Biochemist: The target is a thioredoxin family protein from Bacillaceae, possibly a single domain of it.

Target sequence: MRKLSLDHIEETVQKQTYAALYLFTPLCGTCLVAGKMVDVTEKLFPQVAFIKADLNYIPAIADRYAVESVPCMLLFHTGRLVNKIYAFQSVPYLHEELNHLIRADSI

Starting nanobody: QWQLVESGGGLVQAGGSLRLSCTASGFTLSTWTVGWYRQTAGNEREWVAFIDTDGGTDYADSVKGRFTISRDNAKNTVYLQMNSLKPEDTAVYYCAAISSSSGRLSWGQGTPVTVSS

Backbone model:
């Protein structure tokens, strides 16, 4: 597993209108299930930049966004955190949450 | 009541060694990934090393070859052996654990390490 630098994560979050940061650890069983849902969801939202990162290497993210457990997905709009997901539930649930993200500026 | 407690920090001269301990009470560390992290004033916490439930380890480039993380499940403890210490290793050292089953993250309180030149 390649270590993702904090700089790479921040650059993606800042450069992309929509970003999703999926936080996991390799030996976490619930992370395996959630990760499969994220993989399916990613294919449905090409306008969202998905980043998948091992939380062990990036404690600054845990501190900065008050991450309390894995799996966790952080949703960003124009570099600003707008949602933090711990209960992934289902692909339809994630689909709806990502729809909300890409429609955040629409009234 | 779940706790991680670090110990073993202190003042040491450059080139010296310290061993930090991270002991869990209220839960069994053997099923948790455990990491050591450090923080200097004005900076965010940085990763130093971790040990996974299968015994796999990884180290930050800045400490590789000098620091060794190990696990003693009988004592419910994870150690960080720090050799060839440099002034730039001065920081507050924290342990953290992530459950392989629930994914819950738990932090210790930190133990300060000062390496004098």
């Amino acid at each position: 597993m390649r270590k993702l630098s904090l700089d790479h994560i921040e650059e993606t979050v800042q450069k992309q209108t929509y970003a999703a940061l999926y936080l996991f650890t390799p030996l976490c069983g619930t992370c395996l299930v959630a990760g499969k849902m994220v993989d399916v969801t990613e294919k449905l939202f090409p306008q969202v930049a998905f980043i998948k990162a091992d939380l062990n290497y990036i404690p600054a993210i845990a501190d900065r966004y008050a991450v309390e457990s894995v799996p966790c997905m952080l949703l960003f709009h124009t570099g600003r955190l707008v949602n933090k997901i711990y209960a992934f539930q289902s692909v339809p649930y994630l689909h709806e949450e990502l729809n909300h993200l890409i429609r955040a500026d629409s009234i | 009541q779940w706790q991680l407690v670090e110990s073993g920090g202190g003042l040491v001269q450059a080139g010296g060694s310290l061993r930090l301990s991270c002991t869990a009470s209220g839960f069994t560390l053997s099923t948790w990934t455990v990491g050591w992290y450090r923080q200097t004033a004005g900076n965010e916490r940085e990763w130093v090393a971790f040990i996974d439930t299968d015994g796999g380890t990884d180290y930050a480039d800045s400490v590789k070859g000098r620091f060794t993380i190990s696990r003693d499940n009988a004592k419910n403890t994870v150690y960080l052996q720090m050799n060839s210490l440099k002034p730039e290793d001065t920081a507050v050292y924290y342990c953290a654990a992530i459950s392989s089953s629930s994914g819950r993250l738990s932090w210790g309180q930190g133990t300060p390490v000062t390496v004098s030149s």

Where does the nanobody sit?

Structural biologist: Every structure and binding outcome here is a computed prediction, not a measurement. Numbering runs sequentially along each chain, with no antibody scheme. The site spans helices and loops. The binder's framework and CDR2 cover the target's helical N56, Y57 and P59, while CDR2 also reaches target loop residue L27. In CDR3, G103 and L105 form backbone hydrogen bonds with target V70 and E68.

Biochemist: Call the best design so far the parent; each candidate makes substitutions in that binder. T to M at position 53: is binding up, down or flat?

Structural biologist: Flat, by prediction, so the parent stays. Both side chains at this CDR2 position only graze target L27.

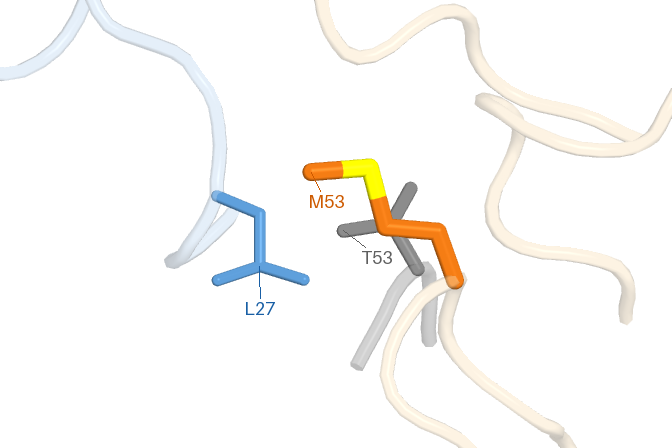
T to M at position 53 near target L27, with the old side chain gray, the new one orange and the target blue. Here and below, any dashes link polar atoms that lie close in one sampled model; the description keeps to bonds found in a majority of the models.

Biochemist: With D to R at position 52 and G to A at position 103, does it bind more tightly than the parent?

Structural biologist: No, far less tightly in the model. R52 leaves target L27. A103 settles against target V67, E68 and S69, trading its backbone bond to V70 for one to E68, which binder L105 loses. Neither substitution can be blamed alone.

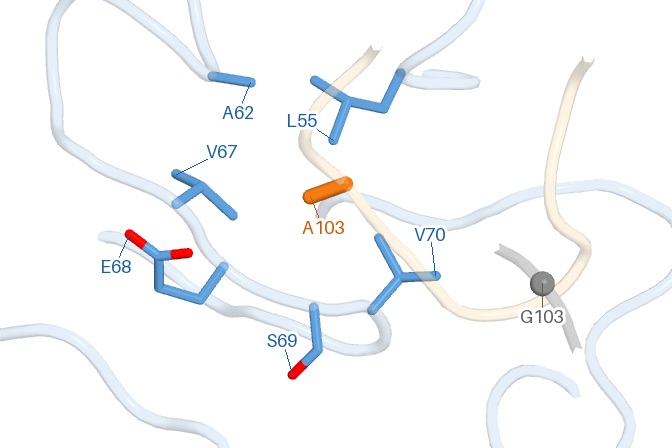
G to A at position 103 near target V67 to V70, with the old binder laid onto the new pose.

Biochemist: Would I to L at position 98 outcompete the parent?

Structural biologist: No, it is predicted to lose. Leucine keeps this CDR3 position against target T25 and adds V70, so the contacts don't explain the drop.

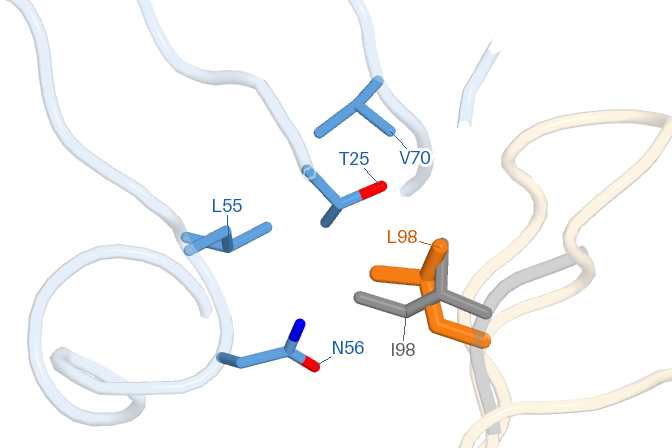
I to L at position 98, with target T25, L55, N56 and V70.

Biochemist: T to I at position 53 with T to A at position 57: up, down or flat?

Structural biologist: Flat, as computed, and neither is kept. In CDR2, I53 rests more fully on target L27 without evident benefit, and position 57 has no lasting contact either way.

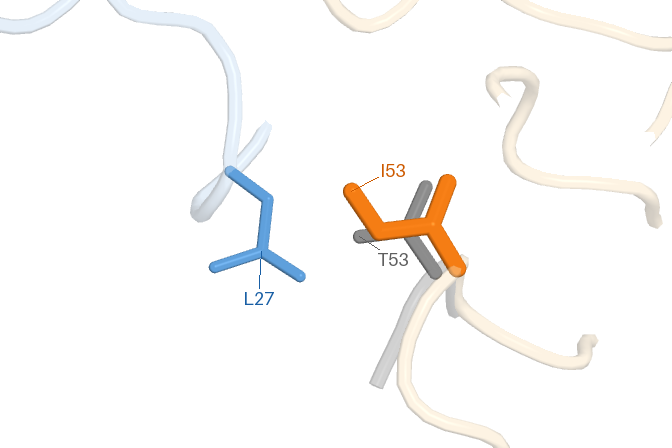
T to I at position 53, beside target L27.

Biochemist: Does S to F at position 102 tighten binding?

Structural biologist: No, predicted binding is far weaker. This CDR3 serine only brushes target V70, and with phenylalanine the binder cannot be placed reliably. Perhaps the loop cannot accommodate the ring.

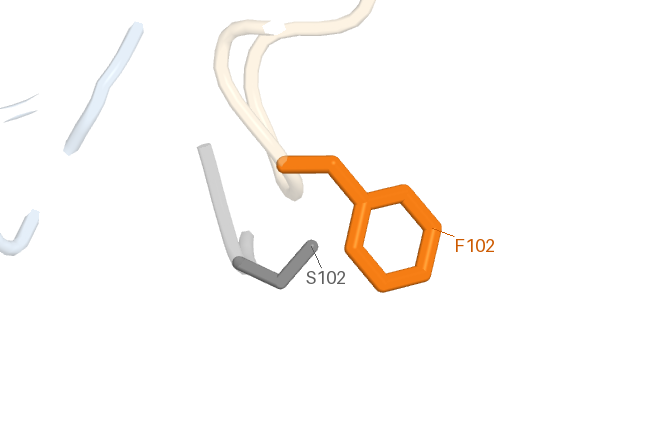
S to F at position 102, with no target residue near enough to draw.

Biochemist: Would G to T at position 103 beat the parent to the target?

Structural biologist: No, it is expected to lose badly. Threonine meets target A62 and hydrogen bonds to the V67 backbone, but the pose shifts and the backbone bonds to target V70 and E68 go. A side chain here seems to disrupt that pairing.

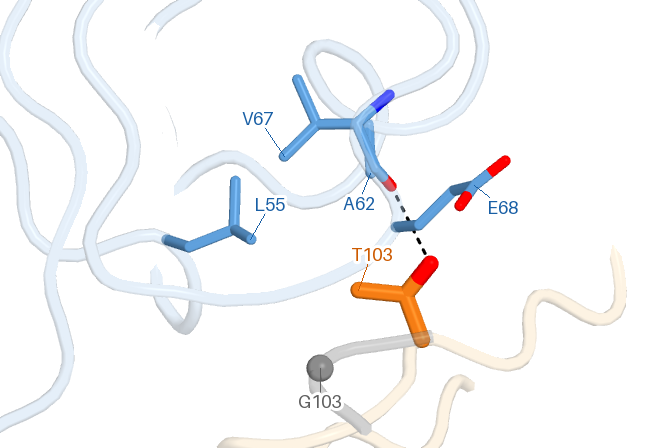
G to T at position 103 near target A62 and V67, with the old binder laid onto the new pose.

Biochemist: Up, down or flat for T to V at position 33?

Structural biologist: Sharply down in the prediction. This CDR1 threonine lightly touches target N56, and valine leaves no dependable pose. The two are similar in shape, so the lost hydroxyl may matter.

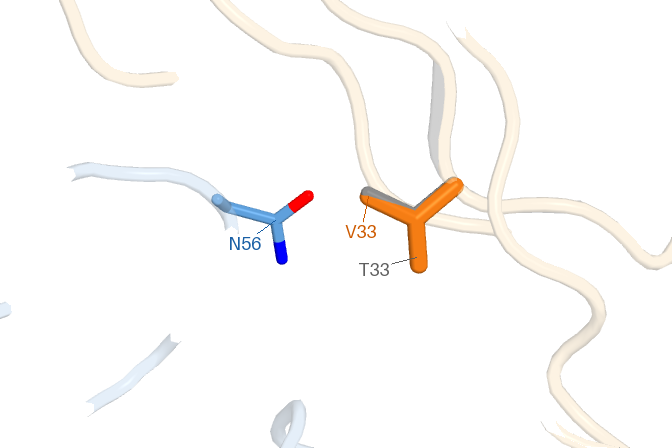
T to V at position 33, beside target N56.

Biochemist: Does F to L at position 50 bind more tightly than the parent?

Structural biologist: Yes, more tightly as modelled, and it becomes the parent. Leucine keeps this CDR2 position on target N56 and Y57, and binder Y37 now also presses against N56. The smaller side chain may let its neighbours seat more closely.

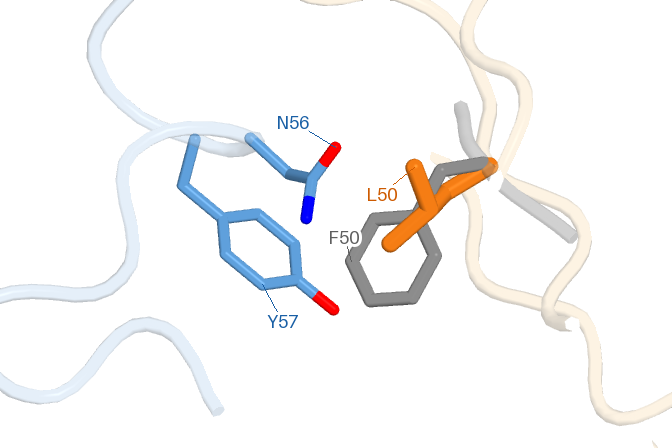
F to L at position 50, with target N56 and Y57.

Biochemist: Would L to D at position 105 outcompete this parent?

Structural biologist: No, the model has it losing heavily. The parent's backbone bonds to target E68 here, whereas the candidate has no trustworthy placement. Aspartate offers the same backbone, so I suspect the cost lies in replacing a hydrophobic side chain with a charge.

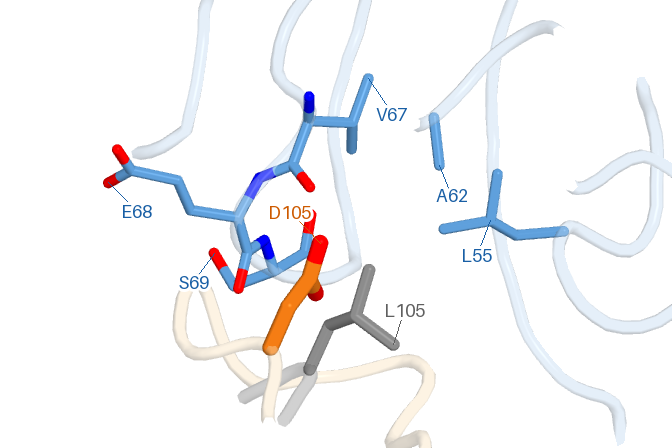
L to D at position 105, laid onto the parent's pose near target L55, V67 and E68.

Biochemist: D to T at position 52 plus S to E at position 101: which way does binding go?

Structural biologist: Up, by prediction, and both carry forward. T52 eases off target L27 while binder D54 comes to lie against it. S101 skims target T30, and E101 has no stable partner. The credit can't be divided between the substitutions.

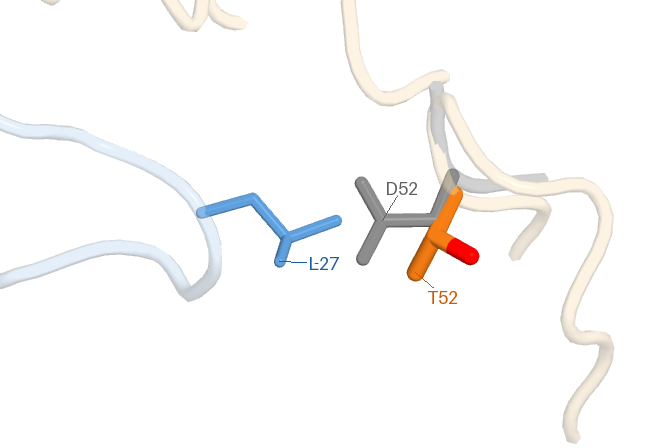
D to T at position 52, beside target L27.

Biochemist: Is binding tighter with R to Y at position 104?

Structural biologist: No, it is computed to be much weaker. Either residue at this CDR3 position makes only glancing contact with target E68 and S69, which leaves the loss unexplained. Arginine's charge might complement E68 from a distance.

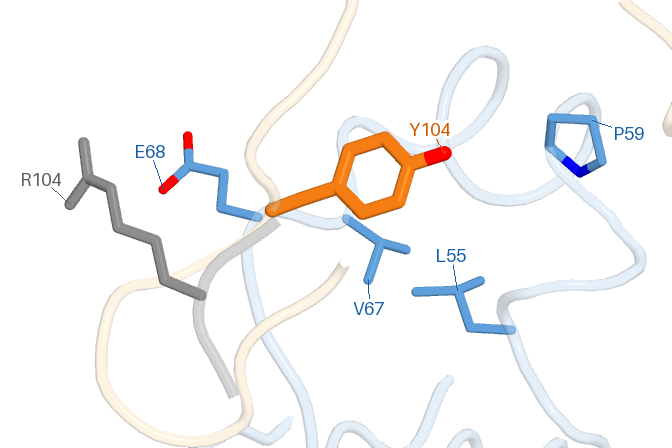
R to Y at position 104 near target V67 and E68, with the old binder laid onto the new pose.

Biochemist: Would T to D at position 33 win against the parent?

Structural biologist: Yes, plausibly, going by the prediction, and it is the new parent. A faint touch on target N56 becomes a hydrogen bond. Binder I98 also gains contact with target N56, and binder S100 with target L27. A carboxylate is a good acceptor for an amide, and the valine result also suggests that this position prefers polarity.

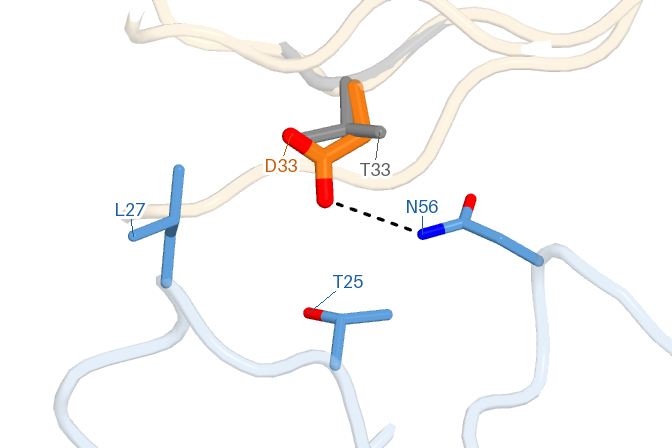
T to D at position 33, with target T25, L27 and N56.

Biochemist: G to V at position 103: up, down or flat?

Structural biologist: Down in the model. The backbone bond switches from target V70 to E68 and the pose shifts. Binder W107 gains target D63, but framework residues Y37, E44 and R45 each lose packing.

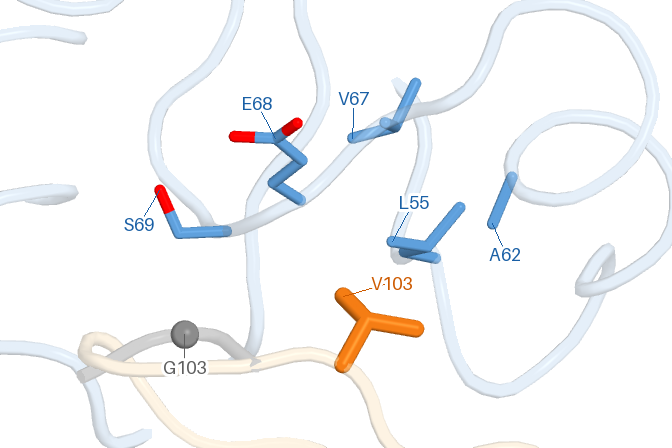
G to V at position 103 near target E68 and S69, with the old binder laid onto the new pose.

Biochemist: Does D to E at position 54 bind more tightly?

Structural biologist: No, about as tightly by prediction, so D54 stays. Both acids lie against target L27, and the extra length seems immaterial.

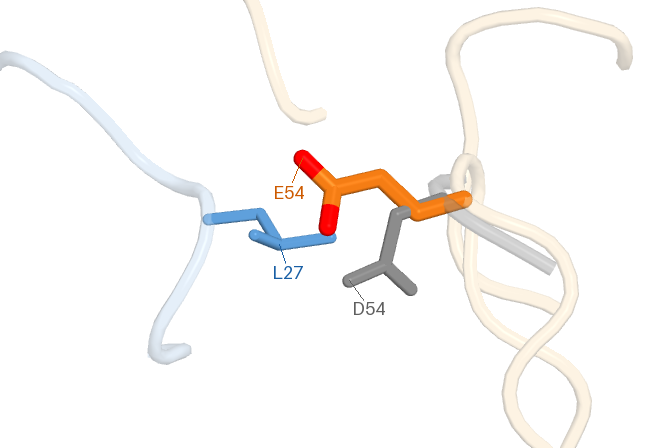
D to E at position 54, beside target L27.

Biochemist: Would D to S at position 33 with S to G at position 100 outcompete the parent?

Structural biologist: No, it is expected to lose. S33 still hydrogen bonds to target N56, but binder I98 loses that residue, and G100 only skims target L27, C28 and G29. Looser packing is a plausible cause, though either substitution could be responsible.

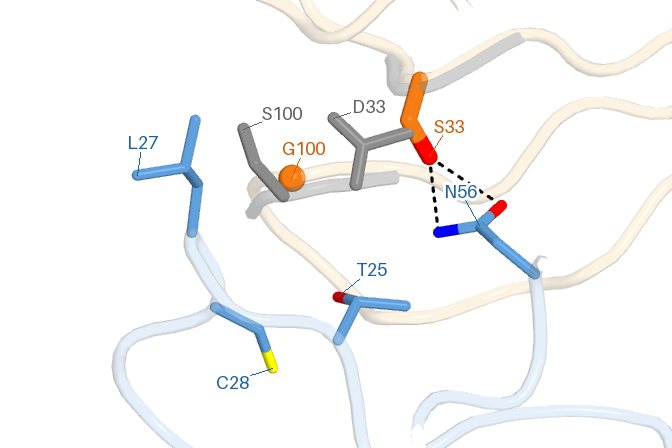
S to G at position 100 and D to S at position 33, with target T25, L27, C28 and N56.

Biochemist: Does I to F at position 98 send binding up, down or nowhere?

Structural biologist: Far down, as computed. The ring keeps target T25, L55 and N56 and adds V70, but binder D54 and D58 lose their packing on target L27 and Y57. Leucine also reaches V70 and fares worse, so isoleucine's shape may fit best.

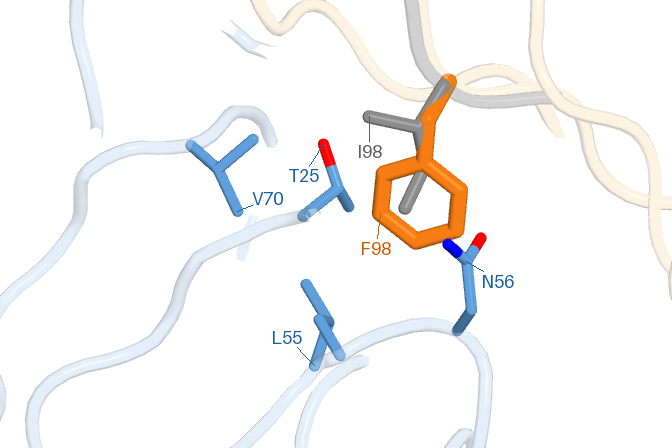
I to F at position 98, with target T25, L55, N56 and V70.

Biochemist: With D to S at position 33 and L to F at position 50, is binding tighter?

Structural biologist: No, the prediction is much weaker. S33 now hardly reaches target N56, and F50 keeps N56 but loses target Y57. Binder I98 and S100 also lose packing. That fits the earlier gains from D33 and L50, without showing each one's share.

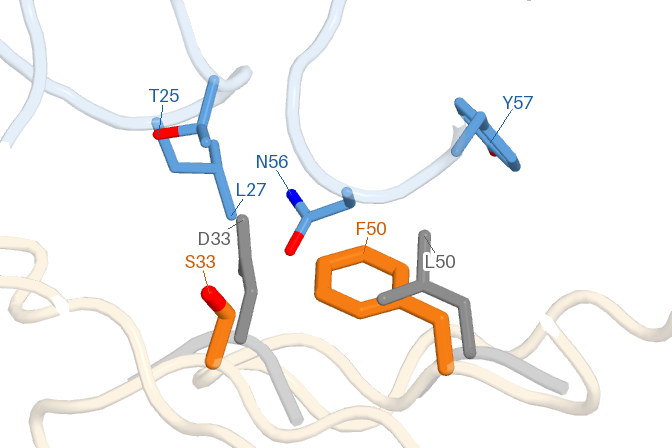
L to F at position 50 and D to S at position 33, with target T25, L27, N56 and Y57.

Biochemist: Would G to M at position 103 outcompete the parent?

Structural biologist: No, it is predicted to lose by a wide margin. Methionine leans on target S69 and gives up the backbone bond to target V70, just as alanine, threonine and valine do.

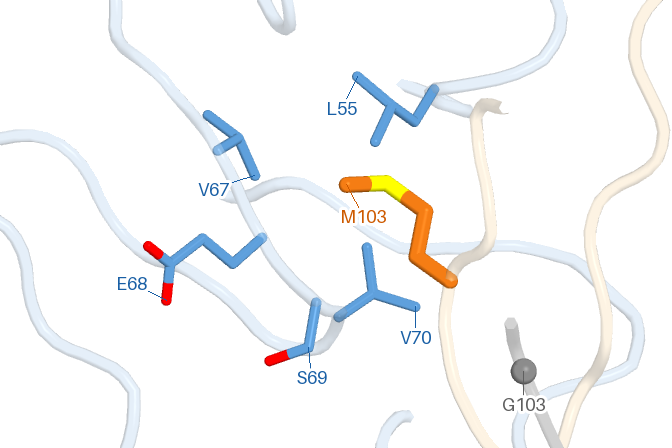
G to M at position 103 near target S69 and V70, with the old binder laid onto the new pose.

Biochemist: Which design is best overall?

Structural biologist: The one carrying T to D at position 33, F to L at position 50, D to T at position 52 and S to E at position 101. It is predicted to bind far better than the start, with a confidently modelled interface.

Final sequence: QWQLVESGGGLVQAGGSLRLSCTASGFTLSTWDVGWYRQTAGNEREWVALITTDGGTDYADSVKGRFTISRDNAKNTVYLQMNSLKPEDTAVYYCAAISSESGRLSWGQGTPVTVSS

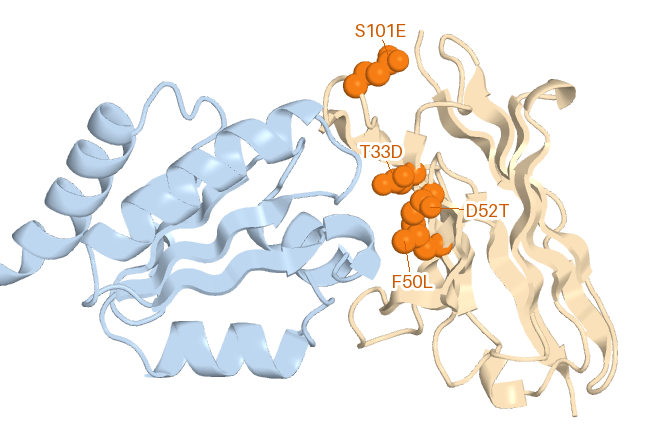
The final complex, with the target pale blue, the binder pale orange and the changed side chains as orange spheres.

Biochemist: So what does this target want from a binder?

Structural biologist: The predictions favor surrounding target N56 and Y57 with a hydrogen-bonding aspartate at binder position 33, leucine over phenylalanine at 50 and isoleucine at 98, supported by binder Y37, W47 and D58. Binder Y37, R45 and W107 cover target P59, while binder E44, R45 and D58 form salt bridges with target R64, D63 and K3, respectively. Binder D54 and S100 meet target L27, with some latitude at positions 53 and 54. T52 and E101 are supported only as a pair.

In CDR3, the predictions favor glycine at 103 and leucine at 105, preserving the backbone pairing with target V70 and E68. They argue against a side chain at 103, aspartate at 105, valine at 33, leucine at 98, and the aromatic rings tried at 98, 102 and 104.